Researcher: The target is a Na+/H+ ion antiporter subunit from Pseudobacteriovorax antillogorgiicola: MSMINKPWLLTKFIGIYCADLFYSACKIAWDVATIRDHSSPGIVKVPLEKQSDPEVTLLANLITFSPGTMVVDLAPDKSFALVHFMFIDTPDEAIATIKTLESRILELLR

The starting antibody Fv, numbered sequentially along each chain, is: VH: QVQLVQSGSELKKPGASVKVSCKASGYDDSYSYMHWVRQAPGQGLEWMGWILELGGPPTYADDFKGRFVFSLDTSVSTAYLQISSLKAEDTAVYYCARQESDPSELYYWGQGTLVTVSS VL: DIVMTQSPLSLPVTPGEPASISCKSSQSLFYFFTGINYLAWYLQKPGQSPQLLIYWASNRASGVPDRFSGSGSGTDFTLKISRVEAEDVGVYYCKQYLTGYAFGQGTKLEIK

Modeller: All structures and binding effects here are predictions, with nothing measured.

Researcher: What does heavy p.Tyr33Phe with light p.Tyr101Ser do?

Modeller: It is predicted to impair binding severely. In the template, our best design so far, heavy Tyr33 (CDR-H1) hydrogen-bonds to target Ile43's backbone, and light Tyr101 (CDR-L3) to target Asp92. Phenylalanine lacks the hydroxyl and serine the reach, but with no reliable pose for the mutant, the cause stays uncertain.

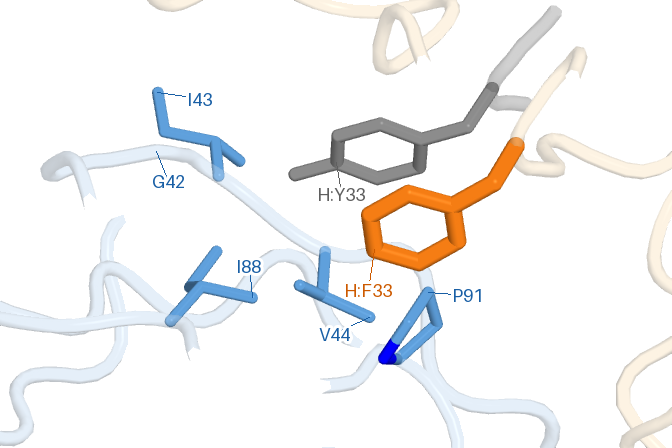
Heavy p.Tyr33Phe near target Ile43 and Pro91, with the old side chain gray, the new orange and target residues blue. Dashes in these pictures mark polar contacts in a single prediction; a bond that most other predictions lack is treated as absent in the text.

Researcher: And heavy p.Asp29Tyr with light p.Leu98Asn?

Modeller: Predicted binding is badly impaired, and the complex cannot be placed confidently. Light Leu98 (CDR-L3) only grazed the target, whereas heavy Asp29 (CDR-H1) formed a salt bridge with target Lys45, so losing that charge is a plausible cause.

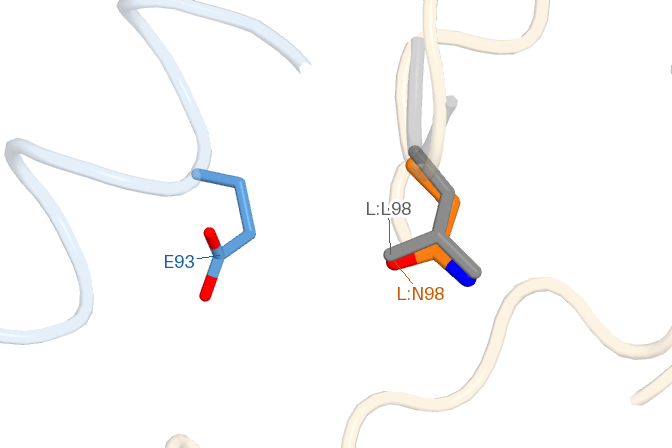
Light p.Leu98Asn near target Glu93, overlaid on the template's pose.

Researcher: How about heavy p.Ser104Pro with light p.Tyr38Asn?

Modeller: That is predicted to impair binding. Proline in CDR-H3 rests against target Asp92 and Ile95 but cannot donate serine's hydrogen bond to Asp92. In CDR-L1, the smaller asparagine gives up most of tyrosine's packing against target Glu93 and Ala96.

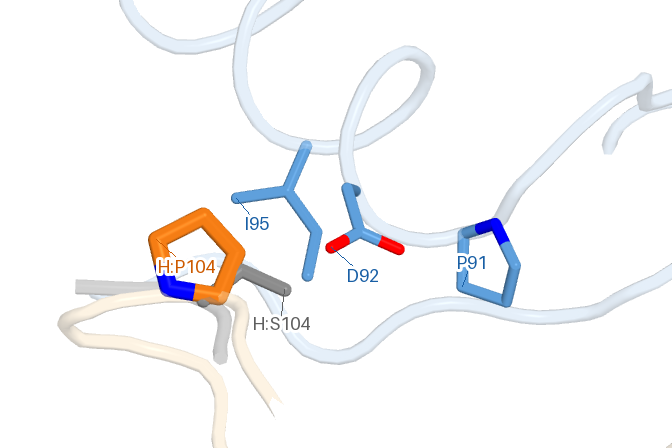
Heavy p.Ser104Pro near target Pro91, Asp92 and Ile95.

Researcher: What about light p.Gly35Glu/p.Tyr97Ser?

Modeller: The pair is predicted to improve binding and becomes the template. Light Gly35 (CDR-L1) had no lasting contact, while glutamate forms a salt bridge with target Arg104. Light Ser97 (CDR-L3) keeps the backbone hydrogen bond to target Thr90 and adds a bond to Asp92, although heavy Ser104 and light Tyr101 lose theirs to that aspartate. Either mutation could supply the gain.

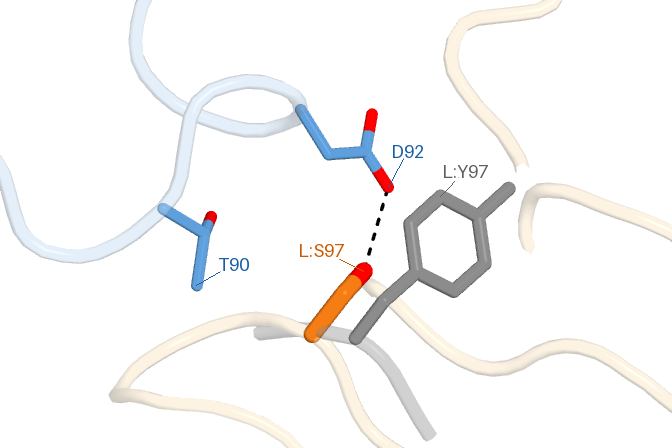
Light p.Tyr97Ser near target Thr90 and Asp92.

Researcher: Heavy p.Tyr33Leu with light p.Phe33Leu?

Modeller: These are predicted to impair binding. Heavy Leu33 still touches target Pro91 but loses the bond to Ile43. Light Phe33 (CDR-L1) lay against target Ile16, Thr97, Thr100 and Leu101. Leucine loses those contacts, perhaps because it is too small to span this patch between helices.

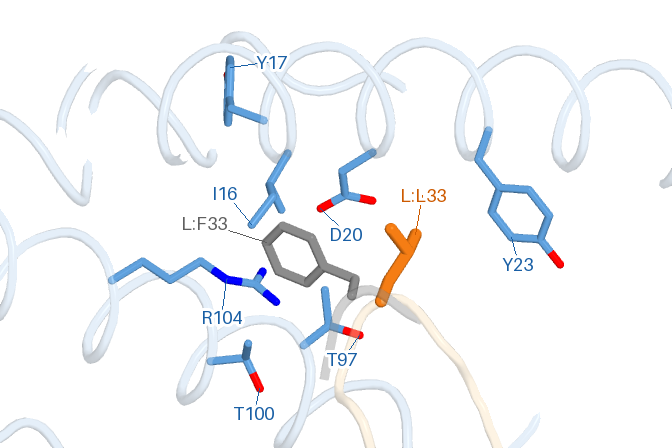
Light p.Phe33Leu near target Ile16, Asp20, Tyr23 and Thr100.

Researcher: How does heavy p.Trp50Ile with light p.Tyr38His fare?

Modeller: Binding is expected to be impaired. Heavy Trp50 (CDR-H2) covered target Thr90 and Pro91, while isoleucine covers only the proline. Light His38 merely brushes Asp92, Glu93 and Ala96 on the target, where tyrosine packed. The smaller side chains probably bury less surface.

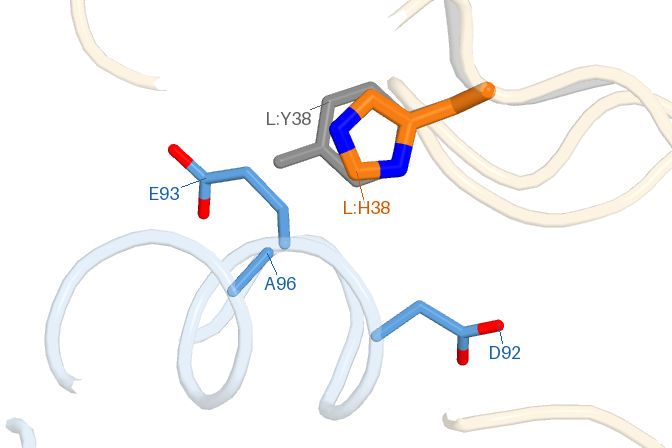
Light p.Tyr38His near target Asp92, Glu93 and Ala96.

Researcher: And heavy p.Tyr31Asp/p.Thr59Phe?

Modeller: Predicted binding is essentially unchanged, so the template stays. In CDR-H1, aspartate keeps tyrosine's contact with target Lys45 but drops Leu82. In CDR-H2, phenylalanine replaces a hydrogen bond to target Ser40 with packing. Heavy Tyr33 also loses its bond to target Ile43, so that bond seems dispensable here.

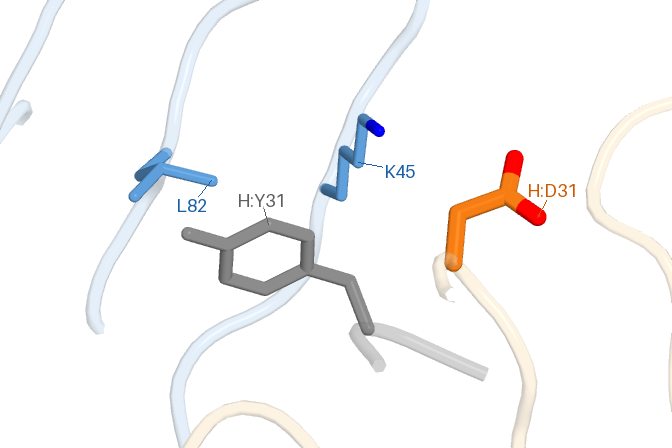
Heavy p.Tyr31Asp near target Lys45 and Leu82.

Researcher: What happens with heavy p.Glu53Ala/p.Pro103Gly?

Modeller: This mutant is predicted to improve binding and takes over as the template. Heavy position 53 (CDR-H2) has no stable contact before or after, and heavy Gly103 (CDR-H3) just skims target Asp92 and Ile95, where proline made no steady contact. Light Tyr101 regains its hydrogen bond to Asp92 as light Trp56 loses one. Glycine may let the loop relax, but the contacts do not clearly explain the gain.

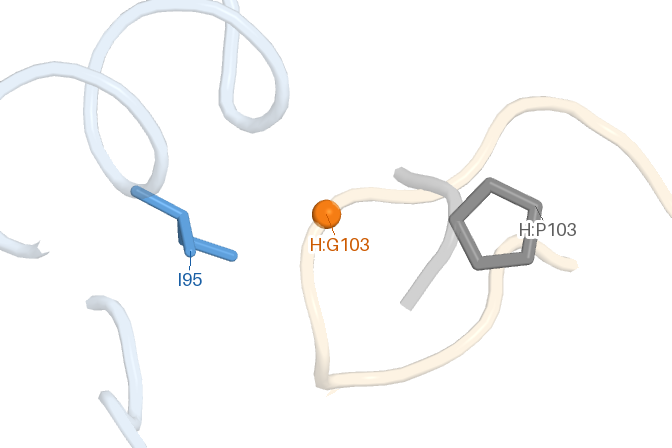
Heavy p.Pro103Gly near target Ile95, with the earlier binder overlaid on the mutant's pose.

Researcher: Heavy p.Tyr33Arg with light p.Tyr38Trp?

Modeller: A large impairment of binding is predicted. Heavy Arg33 keeps target Pro91 but not the Ile43 bond, and heavy Trp50 slips off target Thr90. Light Trp38 adds packing on target Asp92. Charge or bulk may disturb the fit, though these shifts hardly explain so large a loss.

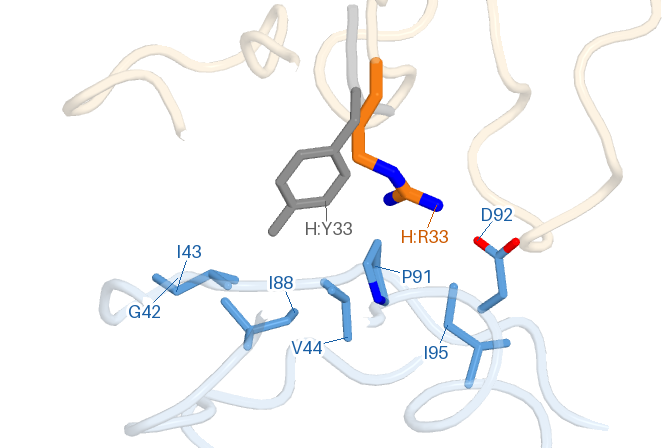
Heavy p.Tyr33Arg near target Ile43, Ile88 and Pro91.

Researcher: How about heavy p.Tyr31Trp with light p.Ser97His?

Modeller: They make no appreciable difference to predicted binding, and neither is kept. Tryptophan adds target Ile43 to its Lys45 and Leu82 contacts. Histidine retains the backbone bond to target Thr90 and bonds to Asp92, which serine only packed against in this template. Both positions look tolerant.

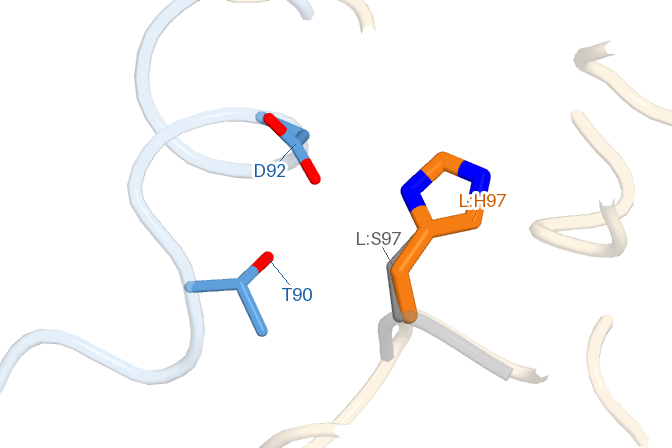
Light p.Ser97His near target Thr90 and Asp92.

Researcher: And light p.Tyr31Val/p.Tyr101Gln?

Modeller: They are predicted to impair binding sharply, leaving no trustworthy pose. Light Tyr31 (CDR-L1) bonded to target Asp20 and packed against Tyr23 and Glu93, while light Tyr101 bonded to target Asp92 and lay over Thr90. Each combined a flat ring with a donor for a carboxylate, which neither replacement does.

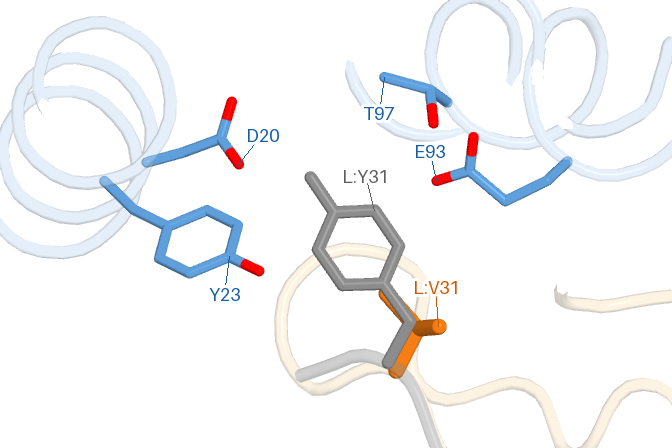
Light p.Tyr31Val near target Asp20, Tyr23 and Glu93.

Researcher: What of heavy p.Glu105Asn with light p.Leu98His?

Modeller: Binding is predicted to stay about level, so the template stands. Asparagine removes a CDR-H3 negative charge close to target Asp92, and histidine turns leucine's glancing contact into a hydrogen bond with target Glu93. Both look chemically helpful, and the contacts leave the lack of gain unexplained.

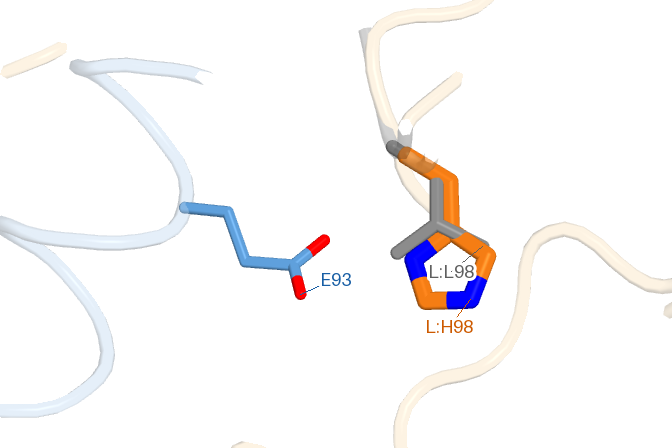
Light p.Leu98His near target Glu93.

Researcher: Heavy p.Asp102Phe with light p.Phe33His?

Modeller: Predicted binding is heavily impaired, with no dependable pose. Heavy Asp102 (CDR-H3) scarcely reached target Ile95, while light Phe33 packed extensively. Polar histidine may suit target Ile16 and Leu101 poorly, though the new bulk in CDR-H3 could also be responsible.

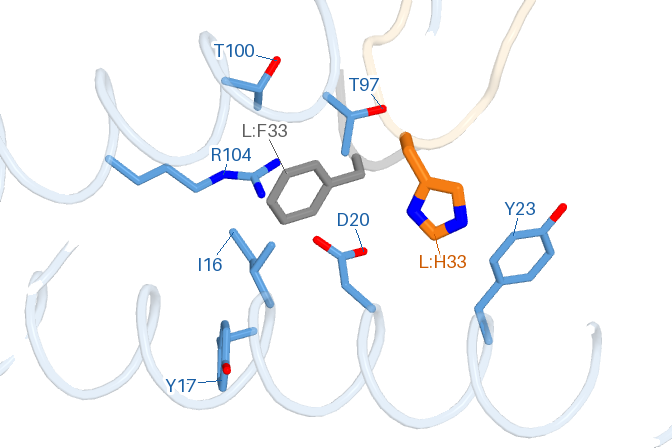
Light p.Phe33His near target Ile16, Asp20 and Thr100.

Researcher: What does light p.Phe33Tyr/p.Tyr38Phe do?

Modeller: It is predicted to impair binding. Both rings keep their contacts, and light Phe38 adds target Asp92. However, light Phe32 leaves target Ile16, and light Gly100 loses its backbone bond to target Asp89. Adding one hydroxyl and removing another may shift the loops.

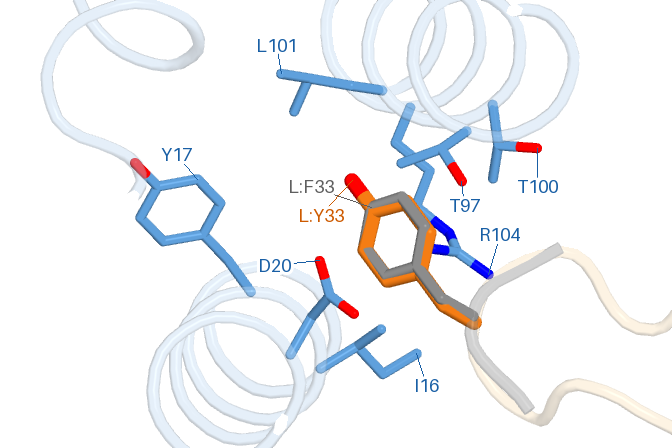
Light p.Phe33Tyr near target Ile16, Thr100 and Leu101.

Researcher: And light p.Tyr31Phe/p.Tyr38Arg?

Modeller: The prediction is impaired binding. Light Phe31 keeps its packing but, without a hydroxyl, loses the bond to target Asp20. Light Arg38 gains a salt bridge with target Glu93 and a bond to Asp92's backbone, but leaves Ala96. The new pairings apparently fail to compensate.

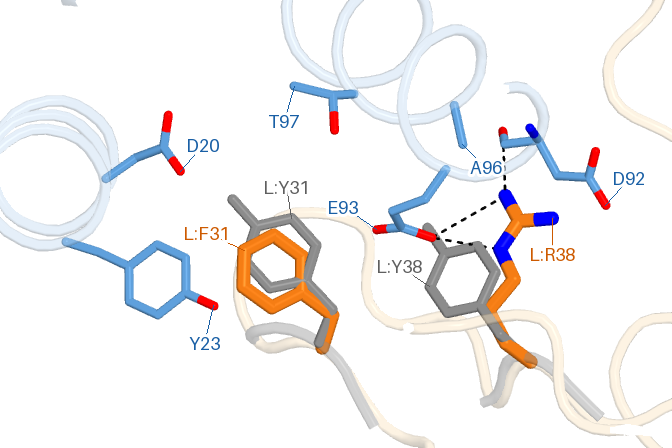
Light p.Tyr31Phe/p.Tyr38Arg near target Asp20, Tyr23, Asp92 and Glu93.

Researcher: Heavy p.Glu105Ser with light p.Tyr31Lys?

Modeller: This is expected to impair binding. Serine replaces the like charge near target Asp92 with a hydrogen bond. Lysine forms a salt bridge with target Glu93 but loses Asp20 and Tyr23, and neighbouring light Phe32 loses its packing on target Ile16, Ala19 and Asp20. Tyrosine may help seat CDR-L1 against that helix.

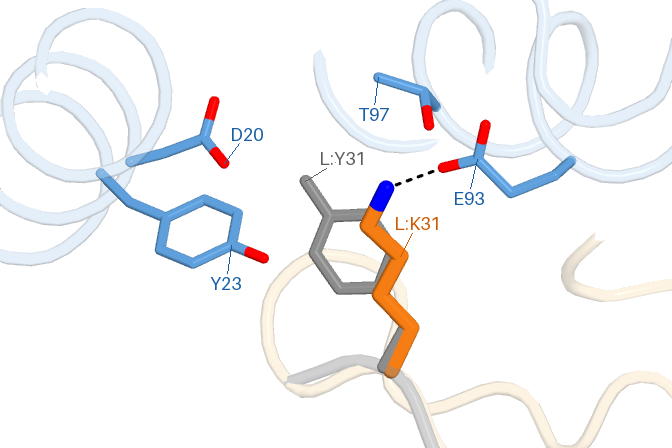
Light p.Tyr31Lys near target Asp20, Tyr23 and Glu93.

Researcher: Which design is best overall?

Modeller: The one carrying heavy p.Glu53Ala/p.Pro103Gly and light p.Gly35Glu/p.Tyr97Ser, which has a confidently modelled interface and is predicted to improve binding greatly over the start: VH: QVQLVQSGSELKKPGASVKVSCKASGYDDSYSYMHWVRQAPGQGLEWMGWILALGGPPTYADDFKGRFVFSLDTSVSTAYLQISSLKAEDTAVYYCARQESDGSELYYWGQGTLVTVSS VL: DIVMTQSPLSLPVTPGEPASISCKSSQSLFYFFTEINYLAWYLQKPGQSPQLLIYWASNRASGVPDRFSGSGSGTDFTLKISRVEAEDVGVYYCKQSLTGYAFGQGTKLEIK

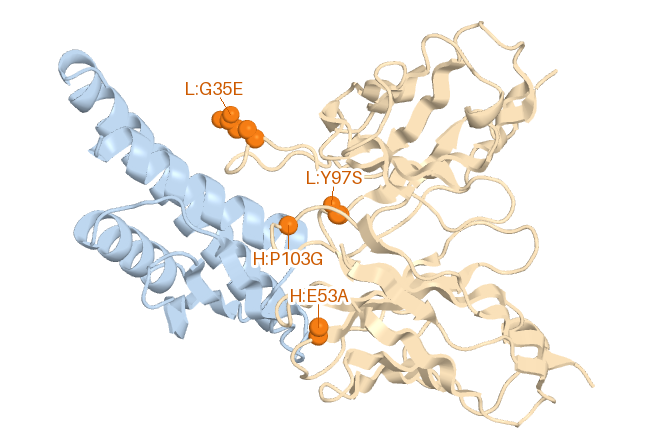
The final complex, with the target pale blue, the binder pale orange and side chains that differ from the start as orange spheres.

Researcher: So what does this target want?

Modeller: The predictions favor aromatic packing with well-placed hydrogen bonds, although paired mutations make each position's role an inference. In the light chain, they favor phenylalanine at 33 against target Ile16 and Leu101, tyrosines at 31 and 101 bonding to target Asp20 and Asp92, tyrosine at 38 over target Glu93 and Ala96, and glutamate at 35 facing target Arg104. In the heavy chain, they favor Tyr33 and Trp50 around target Pro91, Asp29 facing target Lys45, and perhaps small residues at 53 and 103. Heavy 31 and light 97 accept varied side chains. The predictions argue against replacing the core aromatics, even with similar rings, or trading them for positive charges aimed at target Glu93.